# A two-helix minibinder against the ElaA protein

The surface that this binder covers on the ElaA protein of Brevibacterium is built mostly from helices and the loops beside them. It mixes aromatic and aliphatic side chains with polar and charged groups. The binder, 72 residues long, lays two helices across it.

Target sequence: MSEDSQLVVKTFDELTLAELYGIMQLRSQVFVVEQSCIFLDQDGVDTLPQTLHAFFPGDVRTMQDSHGAEVGRSLAPNAYARMLPPDFPDGPAFEPGARSIGRVVTNPEVRGGGWGRRLISELVAGHSHGLLTLNAQSHLESFYAGFGFSPNGPRFFEDGIEHTPMSRPAIA

Starting binder sequence: SKEELELNREEFKELLKMIHGMIDRAEKYLKDNPDLSEARRKQVERRIKLLEHLEKLLRAKHEKREEEARNQ

In silico complex, binder last:
């Protein structure tokens, strides 16, 4: 078990450079597989004062090149998500007053350990009094439905991948 | 231990290289696609400006951390 296994939630100003480096390593590693989507990864909202970066710290791992030689450290978290400021527009799921969850990613090194489910569960629990939205890849629609999200508009394609806009109402 | 992990000098340079790589790829995309709509071209140009701003913030964050280290 990763030490403490507690969700960390920070603004950009609160992030250390090591945390940011690990987050960028993870986002780049996963989203580079999609290649044509580099512009979607760095959209300029990471640094907004109310943007929240939510992640489970991971183990520090050595990186190796194709010949097995050590070339540095991976500081990637076990899982990461971003929550945008209230009322910040984020595609078709946007509703007034909402905070959008995006950039959801799980570290390939710990895939199958339930980190994505834990991430969403804890993030939702910590923000349950607010309206939440997300633009789910459509194959994950039932996964997010398990946390109280439901579709709030027609499906759409982005970068060749079908998405379902979804929202979760605030709980009083 | 609960001490925060520190980014070493070479890792900070690597972080900046990641940002510069993103800028370079966006600039290459513009160069390689001269027939983009004006709206799409402006969107990509805006993303380059946002990446340049991110680099400025990262450098400021690094300088603040170095100043704190000198004052300890």
């Amino acid at each position: 078990m990763s030490e403490d296994s507690q969700l960390v939630v920070k603004t950009f100003d609160e992030l250390t450079l090591a945390e940011l480096y690990g987050i960028m390593q993870l986002r780049s590693q996963v989203f580079v597989v999609e290649q044509s989507c580099i512009f979607l990864d760095q959209d300029g909202v990471d640094t907004l004062p109310q943007t929240l970066h939510a992640f489970f710290p991971g183990d520090v791992r050595t990186m190796q090149d194709s010949h097995g030689a050590e070339v540095g450290r991976s500081l990637a978290p076990n899982a990461y998500a971003r929550m945008l400021p209230p009322d910040f527009p984020d595609g078709p799921a946007f509703e007034p007053g909402a905070r959008s969850i995006g950039r959801v990613v799980t570290n390939p090194e710990v895939r199958g350990g339930g980190w994505g489910r834990r991430l969403i569960s804890e993030l939702v629990a910590g923000h349950s009094h607010g309206l939440l939205t997300l633009n789910a890849q459509s194959h994950l629609e039932s996964f997010y439905a398990g946390f109280g999200f439901s579709p709030n508009g027609p499906r759409f394609f982005e970068d060749g991948i079908e998405h379902t806009p979804m929202s979760r109402p605030a709980i009083a | 231990s609960k001490e925060e992990l520190e980014l070493n000098r070479e890792e900070f340079k690597e972080l900046l290289k990641m940002i510069h790589g993103m800028i370079d790829r966006a600039e290459k995309y513009l160069k390689d696609n001269p027939d983009l709509s004006e709206a799409r071209r402006k969107q990509v140009e805006r993303r380059i400006k946002l990446l340049e701003h991110l680099e400025k913030l990262l450098r400021a964050k690094h300088e603040k951390r170095e100043e704190e280290a000198r004052n300890q």

Every verdict on binding here rests on prediction, and neither the structures nor the outcomes are measured. Each design is made from the running best, initially the starting binder, and compared with it.

## The surface around target Leu20 and Tyr21

The first design combines M18T in helix 1 with L58W in helix 2. Binder Met18 lies against target Tyr21 and Met24, and binder Leu58 against target Phe12 and Leu20. The design is expected to be a far weaker binder and is set aside. It cannot be placed reliably on the target, so its contacts are unknown. Threonine may give up useful packing, or tryptophan may be too bulky for its site.

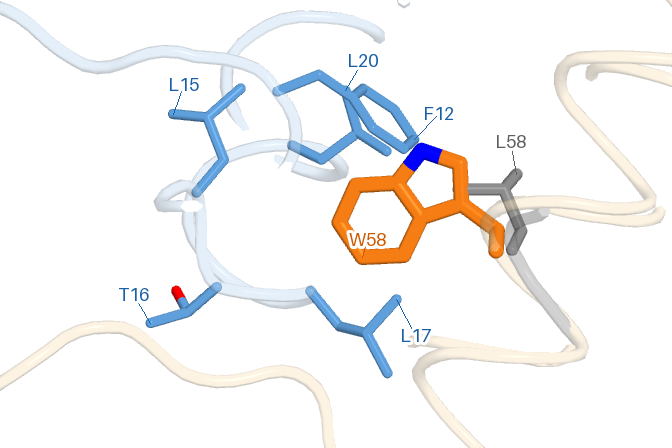
L58W, with the variant laid onto the earlier pose, showing the old side chain in gray, the new one in orange, and target Phe12, Leu15, Thr16, Leu17 and Leu20 in blue. The close-ups each come from a single predicted structure, whose polar contacts are dashed; the text goes by what most predictions agree on, which may be fewer bonds.

The next design pairs E14G with L58V, replacing a glutamate that rests on target Tyr21 and the leucine that meets target Phe12 and Leu20. A far stronger binder is expected, and it becomes the running best. Binder Gly14 only grazes target Tyr21, as Val58 does target Leu17 and Leu20. Elsewhere, binder Leu15 gains target Leu20 and binder Glu11 gains target Ala18 and Leu75, while binder Leu5 loses its contacts. Smaller side chains may let the helices settle differently, though neither edit can be credited alone.

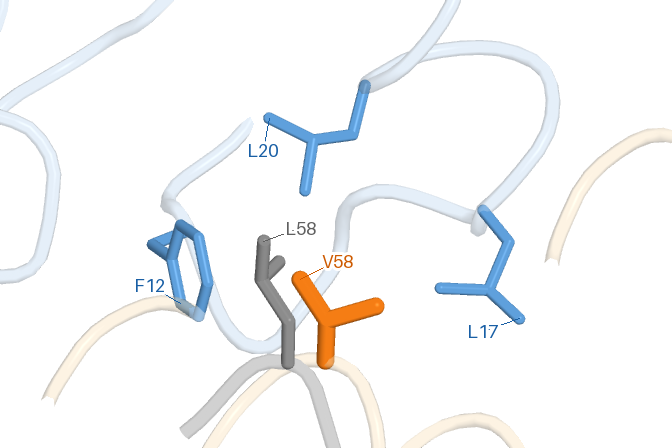
L58V beside target Phe12, Leu17 and Leu20.

## The stretch from target Ser36 to Gly44

R25Q, Q43E and L50I come together. In the running best, binder Arg25 touches target Ile38 and Phe39, Gln43 touches target Leu40, and Leu50 touches target Asp43 and Gly44. This design is expected to be a stronger binder, and all three edits are carried forward. Binder Gln25 hydrogen-bonds to the backbone of target Ser36 and Ile38 and lies against Cys37 and Phe39. Binder Ile50 keeps the leucine's partners and adds target Gln42, whereas Glu43 makes no lasting contact. Either the hydrogen bonds or the branched side chain's fit could account for the gain.

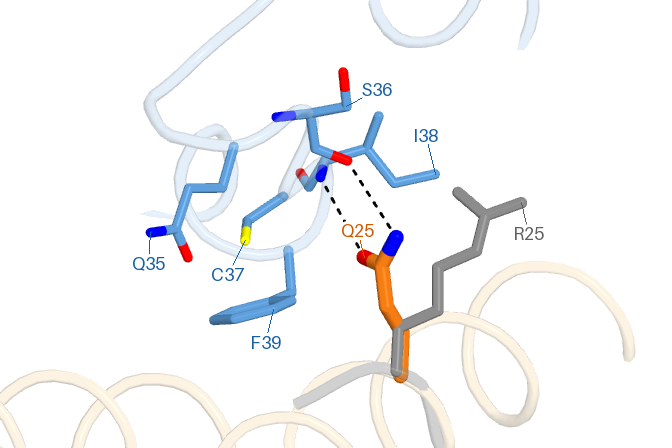
R25Q along the target segment from Gln35 to Phe39.

## The patch around target Phe12 and Met24

Three edits in helix 2 follow: R40H, L54M and L57Y. Binder Arg40 just brushes target Leu40, Leu54 sits against target Phe12 and Met24, and Leu57 against target Phe12 and Thr47. The expectation is a weaker binder, so the running best stands. His40 has no stable partner, Met54 trades target Met24 for Thr47, and Tyr57 meets target Phe12 and Asp13, hydrogen-bonding to the latter's backbone. Binder Gln25 meanwhile loses its bond to target Ile38 and its contact with Phe39. The replacements for the leucines may fit less well, with effects reaching the other helix.

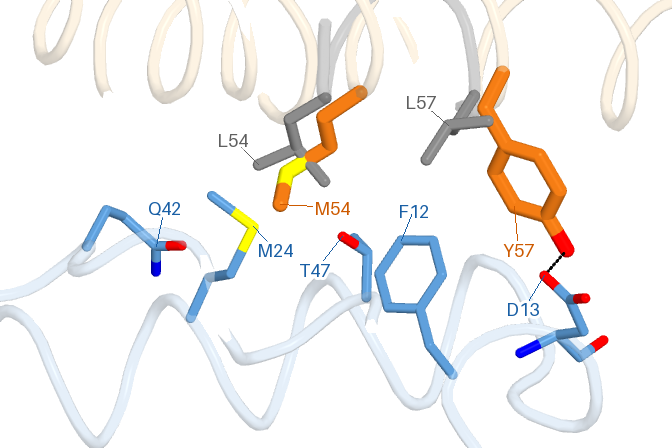
L54M and L57Y among target Phe12, Asp13, Met24, Gln42 and Thr47.

L57R alone changes the leucine that covers target Phe12 and Thr47. This design is expected to bind far more weakly and is not kept. Arg57 makes only glancing contact with target Leu17, and the whole binder shifts: its Leu15 leaves target Tyr21, and its Met22 moves from target Ile38 and Phe39 to Met24. A long, charged side chain probably cannot replace leucine's compact nonpolar packing, which seems to help hold the binder in place.

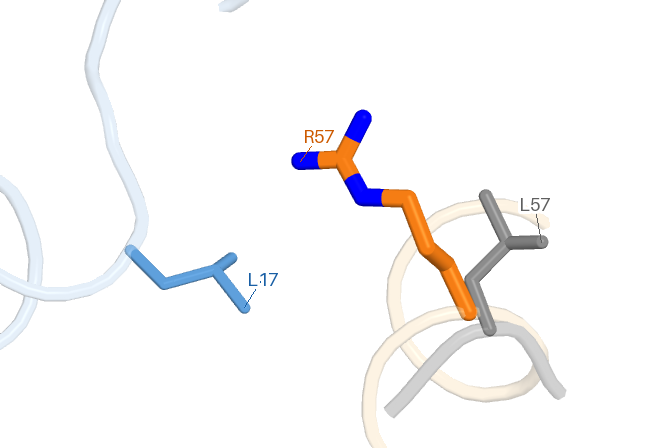
L57R near target Leu17, with the old binder laid onto the new pose.

M18F puts an aromatic ring where binder methionine touches target Tyr21, Met24 and Gln25. Predicted binding is about the same, and Met18 stays. Phe18 keeps target Met24 and reaches Ser28 and Ile38, while binder Leu54 loses target Met24. One set of contacts appears to substitute for another.

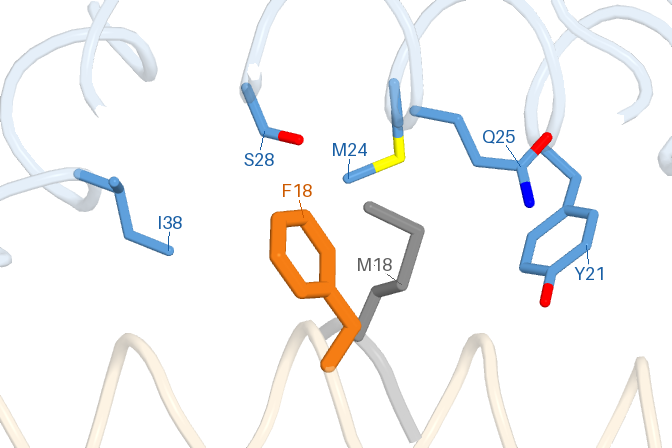
M18F with target Tyr21, Met24, Gln25, Ser28 and Ile38.

## The flanks at target Ala18 and Phe39

E11A shortens a binder glutamate that lies against target Ala18 and Leu75. The result is expected to be a stronger binder and becomes the running best. Ala11 nestles among target Leu17, Ala18 and Tyr21. Nearby, binder Asn8 now touches target Leu17 and hydrogen-bonds to its backbone, and binder Leu7 reaches target Leu75, although binder His62 loses target Leu17. A methyl group probably suits this nonpolar spot better than a carboxylate, which is costly to remove from water, and may let helix 1 draw closer.

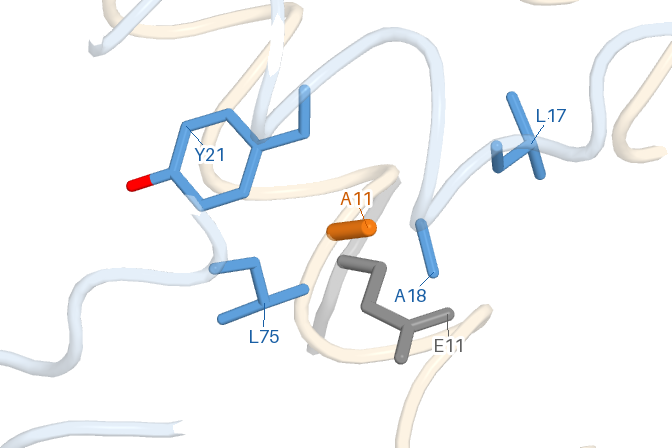
E11A facing target Leu17, Ala18, Tyr21 and Leu75.

G14E and Q25F alter a glycine that skims target Tyr21 and a glutamine that by now rests only on target Phe39. The design is expected to be neither stronger nor weaker, and neither edit is kept. Glu14 lies on target Tyr21 again, and Phe25 on target Cys37 and Phe39. Unless the two effects cancel, glycine is not essential here, which hints that L58V mattered more in the earlier pair.

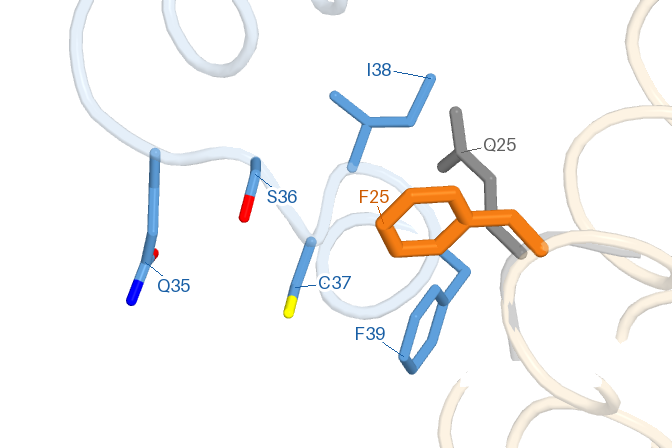
Q25F beside target Gln35, Ser36, Cys37, Ile38 and Phe39.

E10Q and R47V each remove a charge. Binder Glu10 forms a salt bridge with target Arg73, while Arg47 lies across target Phe39, Leu40 and Asp43 and hydrogen-bonds to the Leu40 backbone. Expected binding hardly changes, leaving the running best in place. Gln10 holds target Arg73 through a hydrogen bond, and Val47 retains only target Phe39. The salt bridge and the arginine's long reach both seem dispensable.

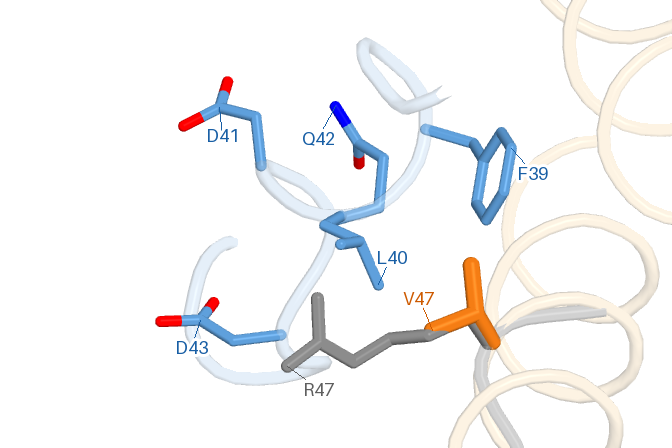
R47V next to the target segment from Phe39 to Asp43.

A11F and L51H replace the alanine among target Leu17, Ala18 and Tyr21 and a leucine that touches target Gln42. A weaker binder is expected, and both edits are dropped. Phe11 adds target Leu75 and His51 adds target Phe39, but binder Asn8 loses its hydrogen bonds to the backbone of target Leu17 and Ala18, and binder Leu7 loses target Leu75. The phenyl ring may prop helix 1 away from the surface, though the more polar histidine could also contribute.

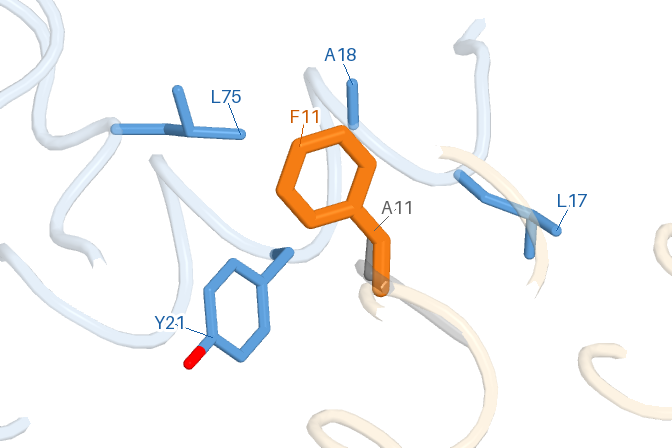
A11F amid target Leu17, Ala18, Tyr21 and Leu75.

L7E introduces a charge where binder leucine meets target Ala18 and Leu75. The design is expected to bind about as well as the running best, which keeps Leu7. Glu7 touches the same partners, perhaps through its methylene groups while its carboxylate stays in water.

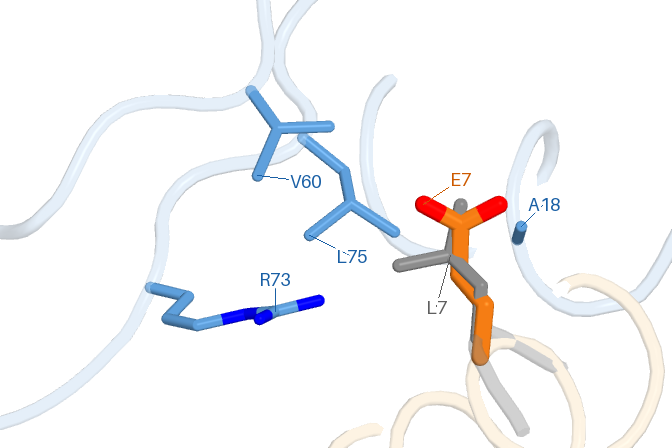
L7E with target Ala18, Val60, Arg73 and Leu75.

V44F enlarges a helix 2 valine that rests on target Phe39. No real change in binding is predicted, so the valine remains. Phe44 reaches target Leu40 as well as Phe39, but binder Tyr29 loses target Phe39. The two binder rings may compete for the same surface.

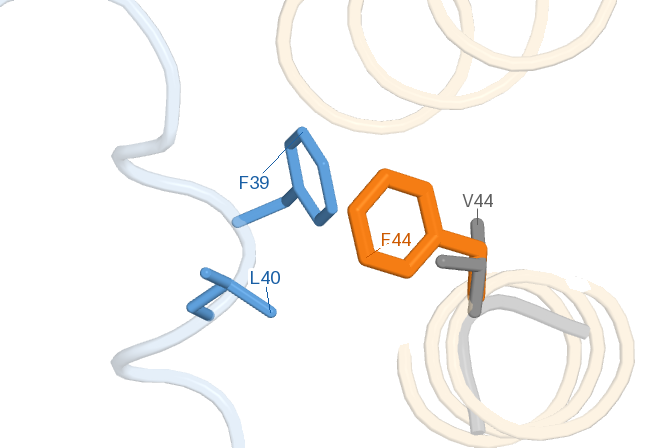
V44F against target Phe39 and Leu40.

L7V and R47A trim the leucine on target Ala18 and Leu75 and the arginine spanning target Phe39, Leu40 and Asp43. A binder of similar strength is expected, and the running best is unchanged. Val7 lightly brushes target Ala18, Arg73 and Leu75, Ala47 keeps target Phe39, and binder Glu43 picks up target Leu40. As in the other designs at these positions, neither original side chain appears essential.

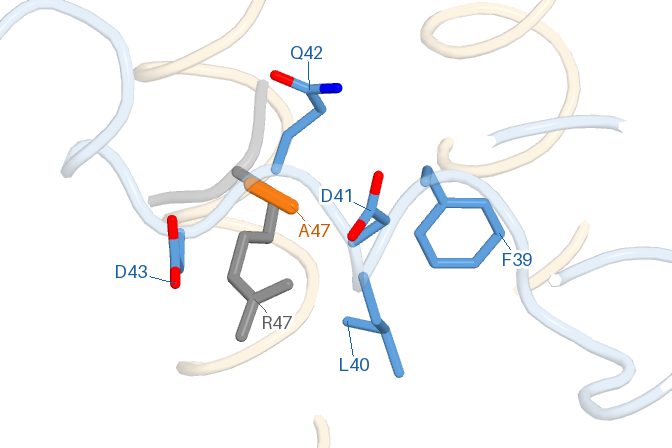
R47A near target Phe39, Leu40, Asp41, Gln42 and Asp43.

## The rims near target Asp13 and Ile38

K61I replaces a lysine that hydrogen-bonds to the backbone of target Phe12, Asp13 and Leu15 and leans on Phe12 and Leu17. The design is expected to be a comparable binder, and Lys61 is retained. Ile61 preserves the nonpolar contacts without the hydrogen bonds. The binder's own Phe12 gains contact with target Leu17 as binder Asn8 loses it. The lysine's bonds may bring little net benefit, since water can satisfy the same groups.

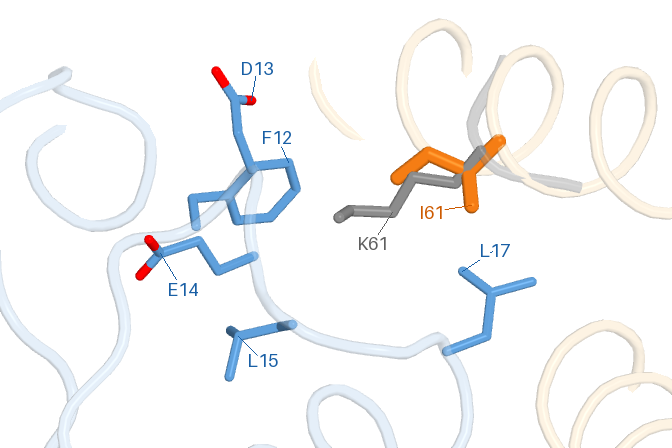
K61I beside target Phe12, Asp13, Glu14, Leu15 and Leu17.

Q25M and A26G change neighbouring binder residues that both touch target Phe39. Expected binding stays level, and neither edit is carried forward. Met25 lies against target Ile38 and Phe39, while Gly26 scarcely reaches that ring. The methionine's added packing may offset the lost methyl group, or both changes may matter little.

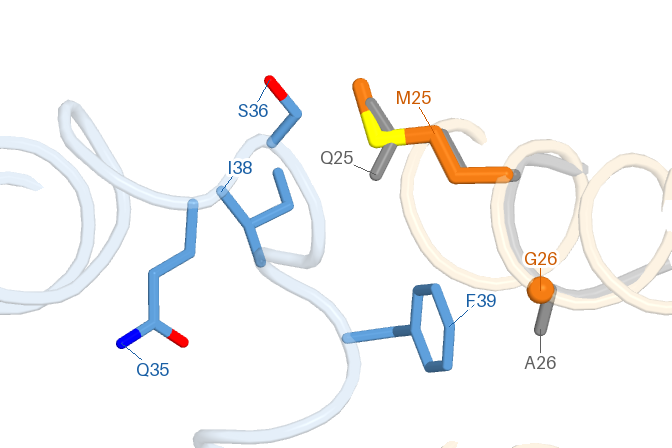
Q25M and A26G with target Gln35, Ser36, Ile38 and Phe39.

## The interface as a whole

The best design overall carries E11A, E14G, R25Q, Q43E, L50I and L58V. It is expected to be a far stronger binder than the start, and its interface is predicted with confidence.

Its sequence: SKEELELNREAFKGLLKMIHGMIDQAEKYLKDNPDLSEARRKEVERRIKILEHLEKLVRAKHEKREEEARNQ

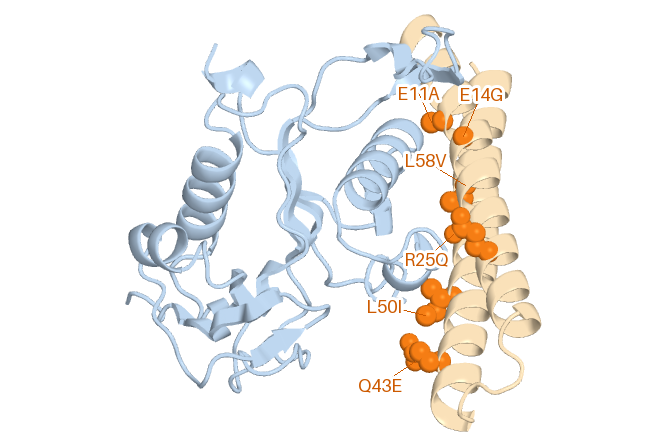
The whole final complex, with the target in pale blue, the binder in pale orange, and side chains that differ from the start as orange spheres.

The predictions favor a largely nonpolar face shared between the two helices. Binder Leu15 and Met18 cover the target helix bearing Tyr21 and Met24, while binder Leu54, Leu57 and Lys61 surround target Phe12. Leucine at position 57 has the clearest support, and position 18 accepts either methionine or phenylalanine. Binder Met22, Tyr29 and Val44 gather around target Phe39, with Ile50 and Leu51 along target Gln42 to Gly44. Binder Gln25, Glu43 and Ile50 are favored as a group, though position 25 also appears to accept nonpolar residues.

Near target Leu17, the predictions favor small nonpolar side chains: alanine at binder position 11, which seems to let Asn8 reach the target backbone, and probably valine at 58. Binder positions 7, 10, 14, 44, 47 and 61 tolerate the alternatives tried, even where a salt bridge or hydrogen bond is lost. The main thing to avoid is arginine at 57. Large aromatic residues at 11, 57 and 58, threonine at 18, histidine at 51 and methionine at 54 are also suspect, although each appears only alongside other edits in designs expected to bind more weakly.